# Side-chain changes at a nanobody's interface with a WYL domain

The nanobody studied here covers a mixed surface on a WYL domain-containing protein from Pirellulaceae: arginine-bearing strands, neighbouring loops, and a largely hydrophobic helix and tail at the C-terminus.

Target sequence: MNRIKSSQQASSRSHAISRVRQQVSKAMRDPDRWVIRITYRDADGVVTDRRVSPTRWKNDYLFRALCTGRGDHRQFDIRRIESIKLDNAADVLMHEGVIKK

Starting nanobody: QVKLEESGGGLVQAGGSLRLSCAASERSLRFQPVAWFRQAPGAEREFVAVILGMRGRPYYADSVKGRFTISRDNAKVTVYLQMNNLKREDTAVYFCAVIDLFPTGSNLLDNAYWGQGTQVTVSS

Modelled complex:
């Protein structure tokens, strides 16, 4: 029982990490079109909700992203991302009331 | 401190052209969307155009589409609004805004960096 449940949880985490990696890479390839919205747990256990623009991978787990309007970069670990959504930049501007037709 | 300087406004006859400029003090802002808004006396501020990211994808309000062109000079951190075929209803104060997409907890326009505005007056 415990071994089977533990194996399923490990597999689920591996699929979740792989999905996050794919989403980060997609946003990195077209940064004018995509920004990612993430909830992120840092090393101190503090969870934040933010949009970031990935710029490059450092390794299989670590990527660097623009994280402020002033162009500051930070490093993120995909294993610490608790949720991820690709936001279309134009759609964000429309839904937030900047773009109006 | 982030500063935006608009320029290029003035008095022009209907059918004429003007080019507005929005220059940012920080090169880091070249990654952010830049929008133009306008406000006529007694009216609410309205969206005119926005240009996205470094590749410069533009979006326009229907009222200016085909007449106005927004562009970005990446080397100078400057956004332009070329206004052609100006009409009396284009008379307004034009504001540029650099939109910060990164914060999630508040309205994007509340997070924006705004210029002081430049007056455009279209006569007869």
């Amino acid at each position: 029982m415990n071994r089977i449940k533990s194996s399923q949880q490990a597999s689920s985490r591996s699929h979740a990490i792989s999905r996050v990696r794919q989403q980060v890479s997609k946003a990195m390839r077209d940064p004018d079109r995509w920004v990612i919205r993430i909830t992120y747990r840092d090393a101190d256990g503090v969870v934040t909700d933010r949009r970031v623009s990935p710029t490059r991978w450092k390794n299989d787990y670590l990527f660097r992203a623009l994280c402020t309007g002033r162009g500051d970069h930070r490093q993120f670990d995909i294993r610490r991302i608790e949720s991820i959504k690709l936001d279309n930049a134009a759609d964000v501007l429309m839904h937030e009331g900047v773009i109006k037709k | 401190q982030v500063k935006l300087e608009e320029s290029g406004g003035g008095l022009v006859q209907a059918g004429g052209s003007l080019r507005l400029s929005c220059a940012a003090s920080e090169r880091s802002l070249r990654f952010q969307p830049v929008a133009w808004f306008r406000q006529a006396p007694g009216a609410e501020r309205e969206f005119v155009a926005v240009i996205l990211g470094m590749r410069g994808r533009p979006y326009y309000a229907d009222s200016v589409k085909g007449r106005f062109t927004i562009s970005r000079d990446n080397a100078k951190v400057t956004v332009y609004l070329q206004m052609n075929n100006l009409k009396r209803e284009d008379t307004a104060v034009y504001f540029c805004a650099v939109i910060d997409l990164f914060p999630t907890g508040s309205n994007l326009l509340d997070n924006a960096y705004w210029g002081q505005g430049t007056q455009v007056t279209v006569s007869s």

Residues are numbered sequentially along each chain, not by an antibody scheme. At the outset, CDR1 meets the target's L66 and R70, CDR2 lies by its D32, and CDR3 reaches from the strand around R51 to the helix around L93. The framework rests against the tail.

All structures and effects described come from a predictive model, and real binding may differ. Each trial alters the nanobody and is compared with the reference, the best design so far.

## Trial 1: R55K, G56H, T104R and L108V

Together, R55K, G56H, T104R and L108V are expected to hurt severely. No reliable complex emerges, so the cause is uncertain. An arginine at 104 might be repelled by the target's R37, R50 and R51, while valine may fall short of the hydrophobic patch that L108 covers.

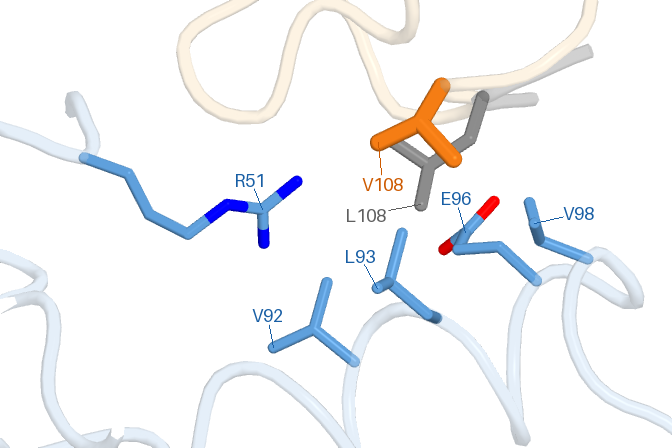
L108V beside target R51, V92, L93, E96 and V98, with the old side chain gray, the new one orange and target residues blue. Here and below, any dashes link polar atoms that lie close in one sampled model; the description keeps to bonds found in a majority of the models.

## Trial 2: S28I and N107Y

With S28I and N107Y, predicted affinity is essentially unchanged. Isoleucine gives up serine's hydrogen bond to the backbone of target R70 and leans on G69 instead. Position 107 only grazes the target's E96 with either side chain. The reference stays.

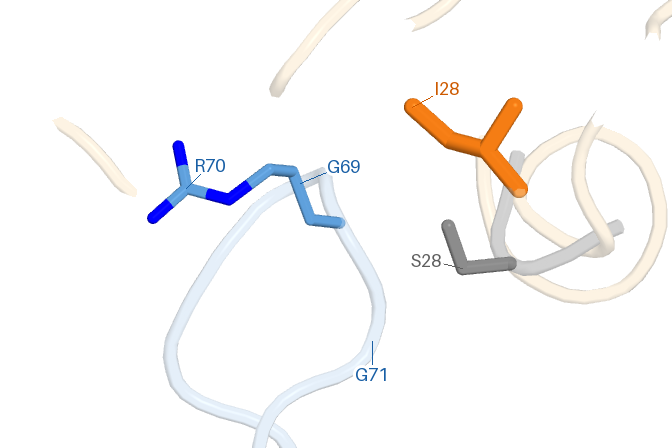
S28I beside target G69, R70 and G71.

## Trial 3: F31L and D100E

Predicted affinity is lower with F31L and D100E. Leucine still touches the target's L66, and the longer glutamate gains a hydrogen bond to the backbone of target G69. These contacts do not explain the decline, and neither change is kept.

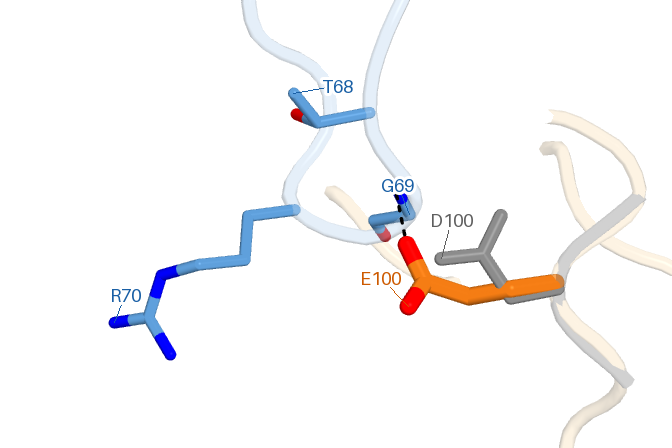
D100E beside target T68, G69 and R70.

## Trial 4: R55K and L108T

The pair R55K and L108T is expected to hurt. Lysine preserves the contacts with target D32. Threonine hydrogen-bonds to the target's E96 but leaves V92, L93 and V98, and the binder's T104 loses its packing against the strand arginines. Lost nonpolar contact is a plausible cause.

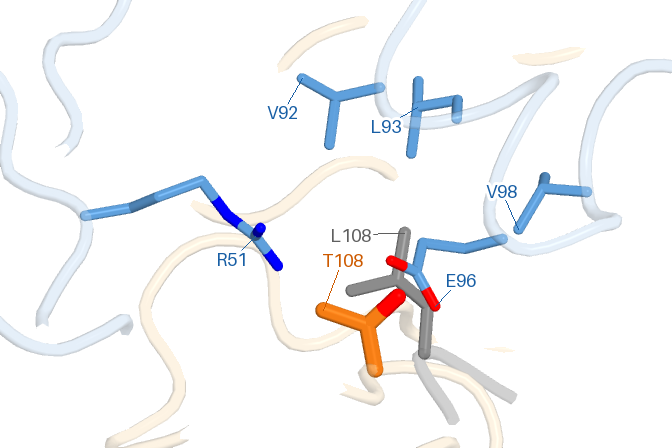
L108T beside target V92, L93, E96 and V98.

## Trial 5: Q32M, D100G, L108Y and Y113D

Combining Q32M, D100G, L108Y and Y113D gives much lower predicted affinity. The binder can no longer be placed with any certainty. Of the replaced residues, only L108 has substantial target contact in the reference, although glycine at 100 could also loosen CDR3.

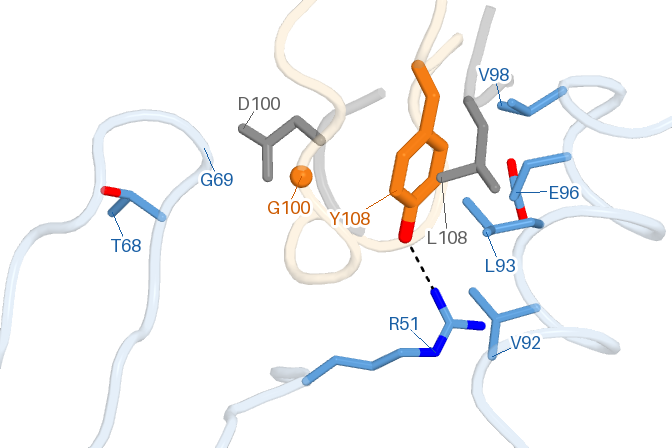
L108Y and D100G with target T68, G69, V92, L93, E96 and V98.

## Trial 6: F102L and L108Y

F102L with L108Y lowers predicted affinity. Leucine keeps the backbone hydrogen bond to target R51 but, being smaller than phenylalanine, misses S53 and G69. Tyrosine at 108 bonds to the same arginine while losing the target's L93 and V98. Either loss could be responsible.

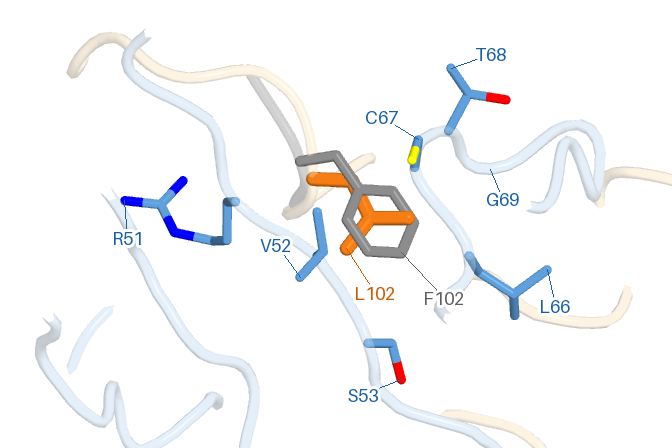
F102L among target R51, V52, S53 and L66 to G69.

## Trial 7: I99M and F102I

I99M and F102I are expected to hurt badly, and the model finds no dependable binding arrangement. In the reference, the binder's I99 touches target L93 and V98, while F102 spans strand and loop. A branched isoleucine may fit poorly where a flat ring lies, but the two effects cannot be separated.

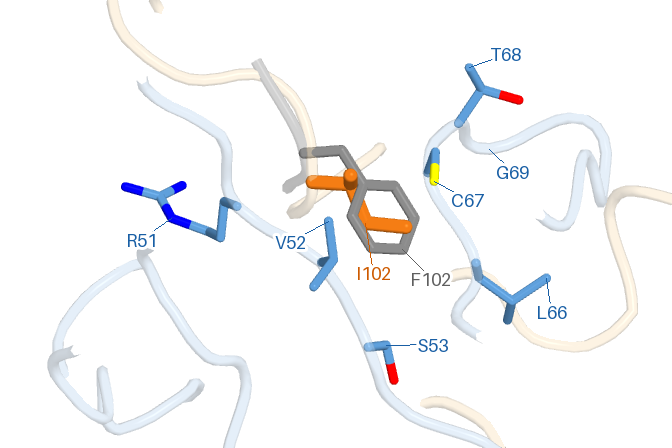
F102I among target R51, V52, S53 and L66 to G69.

## Trial 8: T104E

On its own, T104E lowers predicted affinity. Glutamate forms a salt bridge with the target's R37 but also approaches the negative D49. Threonine's packing and its hydrogen bond to the D49 backbone disappear, as does the bond from the binder's P103 to target R51. The salt bridge apparently cannot repay these costs, and the starting design remains the reference.

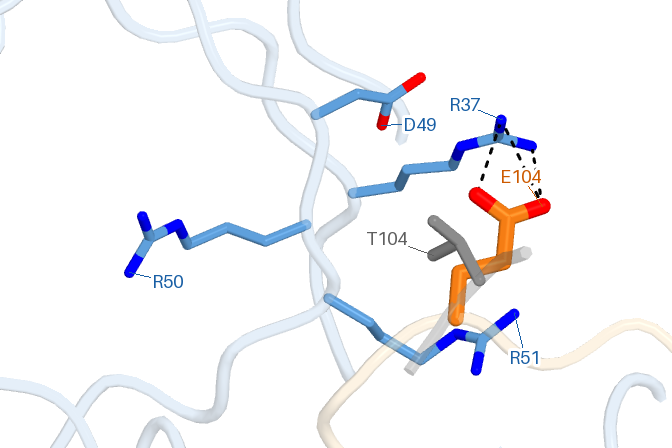
T104E beside target R37, D49, R50 and R51.

## Trial 9: G53W

G53W is expected to help. Glycine, lacking a side chain, only skims the target's D32, whereas tryptophan lies against P31, V35 and S53. The large ring probably fills unused space and buries nonpolar surface. This design becomes the reference.

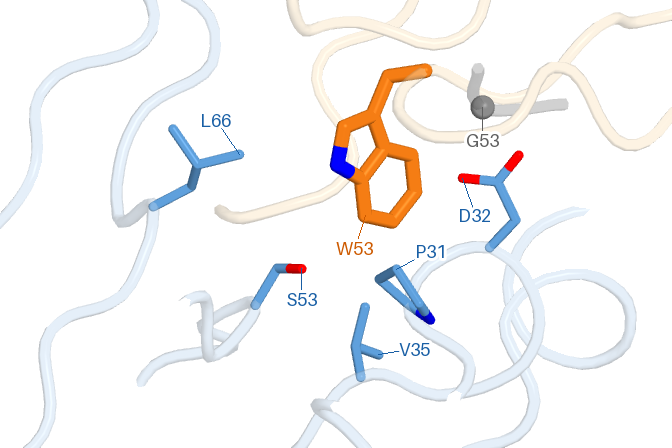
G53W beside target P31, D32, V35 and S53.

## Trial 10: L52M, M54A and L101I

Predicted affinity is higher with L52M, M54A and L101I, and all three are carried forward. Methionine at 52 keeps contact with target D32 and extends to L93, while isoleucine adds the target's A89. Alanine preserves the contacts of position 54, including its backbone bond to D32. Fuller coverage of the helix may explain the gain, though no change is isolated.

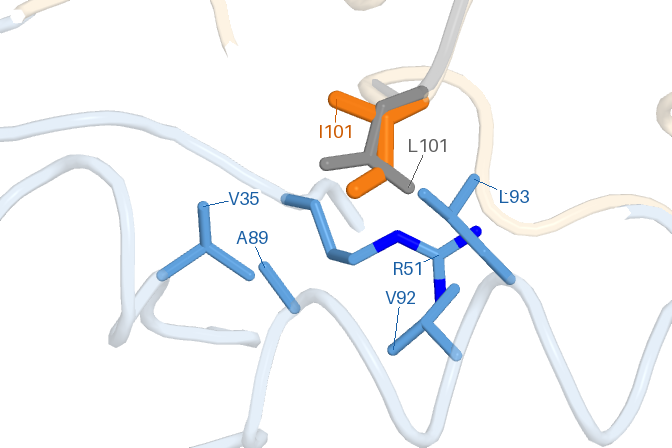
L101I beside target R51, A89, V92 and L93.

## Trial 11: R57T

R57T is expected to make little difference. Threonine adds a hydrogen bond to target D32 and removes a positive charge from beside the target's R33. Both look favorable, so the contacts leave the flat result unexplained. The reference keeps its arginine.

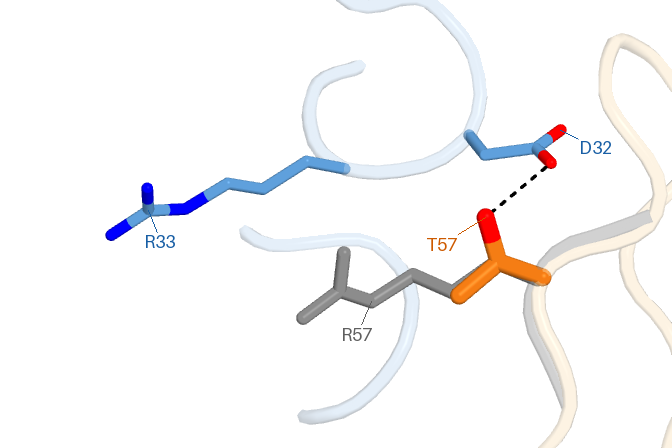
R57T beside target D32 and R33.

## Trial 12: F102N

Predicted affinity falls with F102N. Asparagine hydrogen-bonds to the backbone of target R51 but abandons the ring's packing against V52, S53 and L66 to G69. The binder's W53 picks up some of this surface, apparently too little. This single change suggests that the site needs nonpolar bulk.

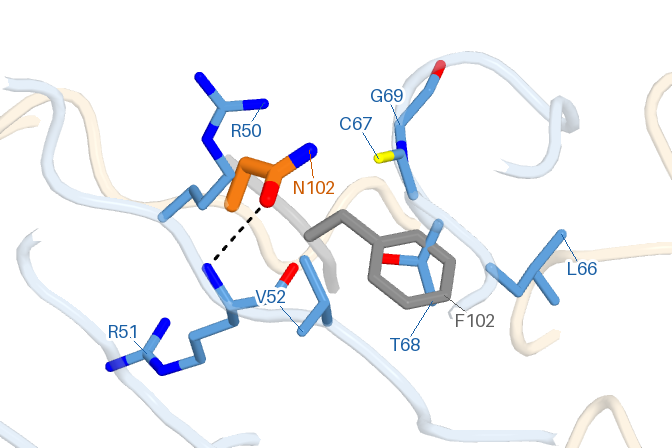
F102N beside target R51, V52 and L66 to G69.

## Trial 13: R55Q

R55Q leaves predicted affinity about level and is not adopted. Glutamine loses arginine's hydrogen bond to the backbone of target R29, but the binder's main chain still bonds to D32. The side chain's charge seems to matter little here.

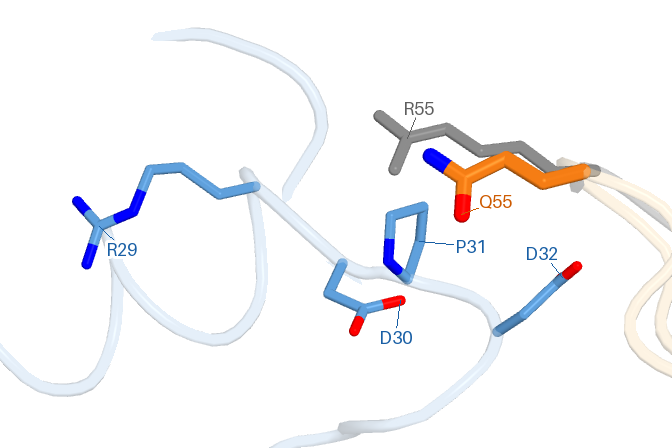
R55Q beside target R29, P31 and D32.

## Trial 14: T104V and S106A

T104V and S106A are expected neither to help nor to hurt. Valine, shaped like threonine but without a hydroxyl, loses the bond to the backbone of target D49 and adds contact with R51, perhaps an even exchange. Position 106 stays at the fringe of the target's E96. The reference stands.

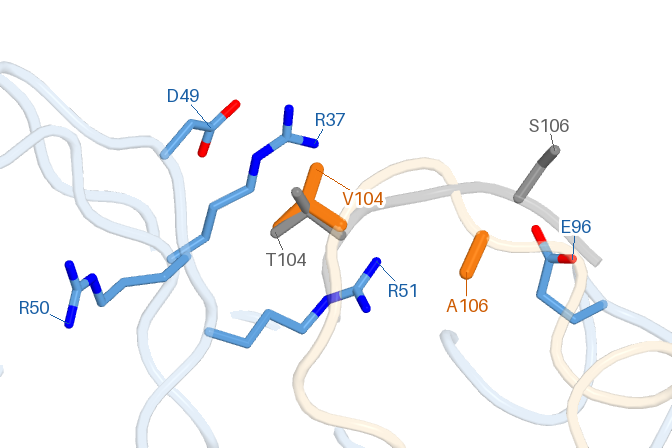
T104V and S106A with target R37, D49, R50, R51 and E96.

## Trial 15: R27T

After R27T, predicted affinity is much the same. Arginine only brushes the target's G69 and threonine has no lasting contact, consistent with a position outside the working interface. The change is set aside.

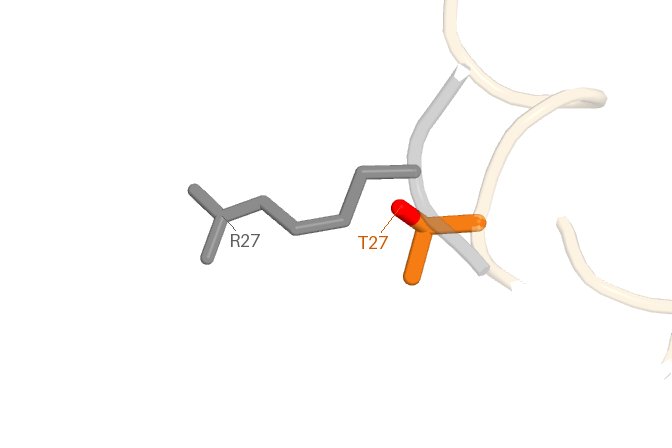
R27T, with no target residue near enough to draw.

## Trial 16: M52L and W53A

M52L with W53A sharply lowers predicted affinity. Leucine no longer reaches target L93, and alanine loses both the contact with V35 and the backbone bond to D32. New hydrogen bonds to the target's G69 and R70 do not compensate. Alongside trial 9, this points to the ring at 53, although the loss of methionine may contribute.

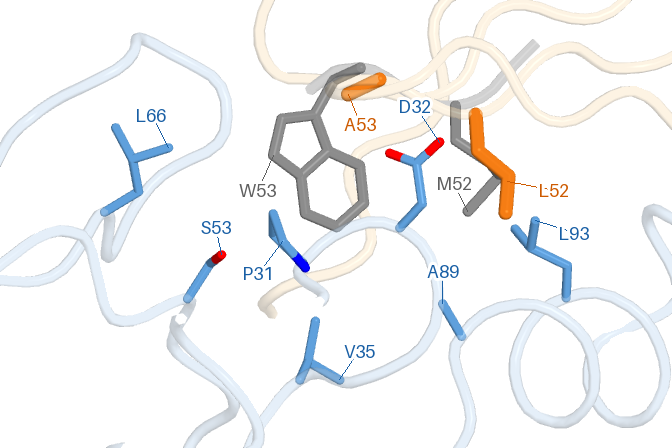
W53A and M52L with target P31, D32, V35 and L93.

## Trial 17: Q32N and P103A

Q32N and P103A are expected to help, and both enter the reference. The shorter asparagine adds a hydrogen bond to the backbone of target G69, while alanine keeps proline's backbone bond to R51. The binder's W53 regains the target's P31 and S53, although F102 and T104 lose some strand contacts. The loops may settle into a better overall fit.

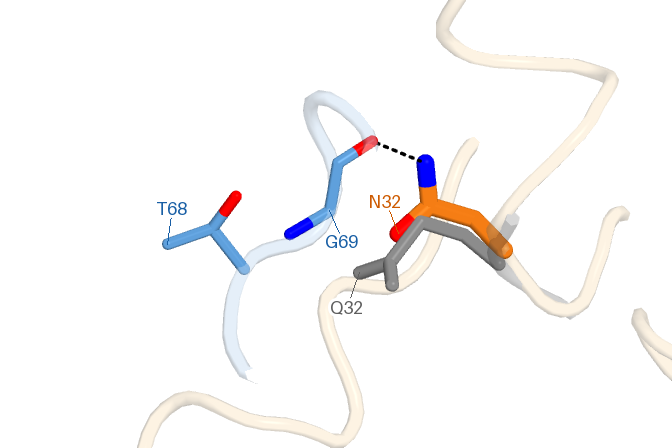
Q32N beside target T68 and G69.

## Trial 18: M52H and Y59V

Predicted affinity is far lower with M52H and Y59V. The more polar, less flexible histidine loses methionine's contacts with target D32, A89 and L93. Valine seems too short to replace tyrosine against the target's A90 and I99. The binder's N32 and W53 also lose contacts, suggesting a wider disturbance, and the reference is retained.

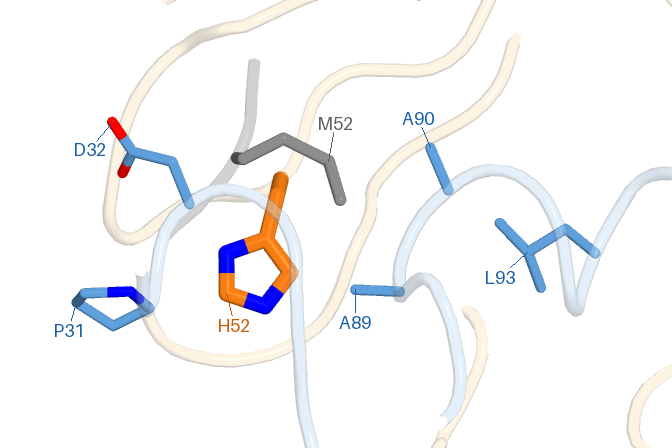
M52H beside target P31, D32, A89 and L93.

## Trial 19: F31N, R57T, F102Y and T104V

The combination of F31N, R57T, F102Y and T104V raises predicted affinity and is kept. Tyrosine preserves a ring at 102, exchanging target S53 for G69. Valine extends from the target's R50 to R37 and R51, and threonine adds a hydrogen bond to D32. Asparagine at 31 keeps target L66 but releases R70 and G71, which the binder's E26 and S28 now engage. R57T and T104V appear in earlier neutral trials, but the setting differs, so no single change can be credited.

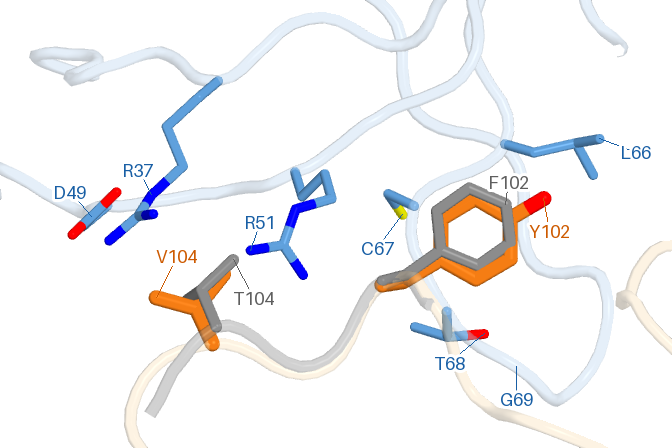
F102Y and T104V with target R37, R51 and L66 to G69.

## What the predictions favor

The design from trial 19 is the best overall, with a confidently modelled interface and much higher predicted affinity than the start.

Final nanobody: QVKLEESGGGLVQAGGSLRLSCAASERSLRNNPVAWFRQAPGAEREFVAVIMWARGTPYYADSVKGRFTISRDNAKVTVYLQMNNLKREDTAVYFCAVIDIYAVGSNLLDNAYWGQGTQVTVSS

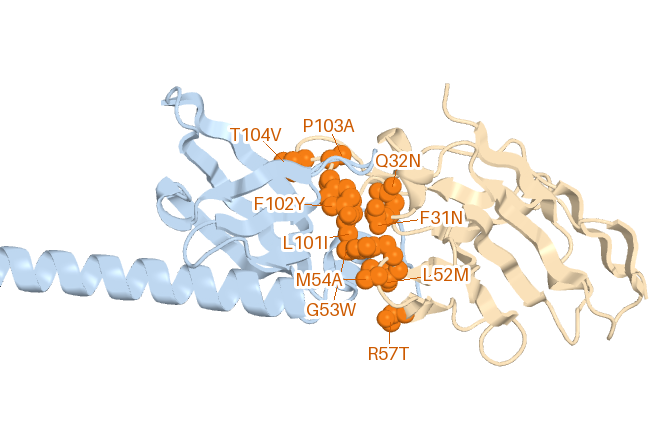
The final complex, with the target pale blue, the binder pale orange and side chains that differ from the start as orange spheres.

The predictions favor an aromatic ring at binder position 102, against the target's V52 and L66 to G69, and tryptophan at 53, against P31 and V35. The target's helix appears to suit hydrophobic partners such as M52, I101 and Y59, while the binder's F37, F47 and L109 cover the tail. Leucine seems safest at 108, since every replacement belongs to a poorer design, though none is tested alone.

Polar recognition rests largely on main-chain hydrogen bonds: CDR2 to target D32, binder positions 101 and 103 to R51, and the binder's N32 to the G69 backbone. Position 104 appears to want a small, uncharged side chain, either threonine or valine, whereas 27, 55 and 57 tolerate losing their arginines.

The predictions argue against removing the rings at 53 and 102, placing a charge at 104, or trading broad nonpolar contact for an isolated hydrogen bond or salt bridge.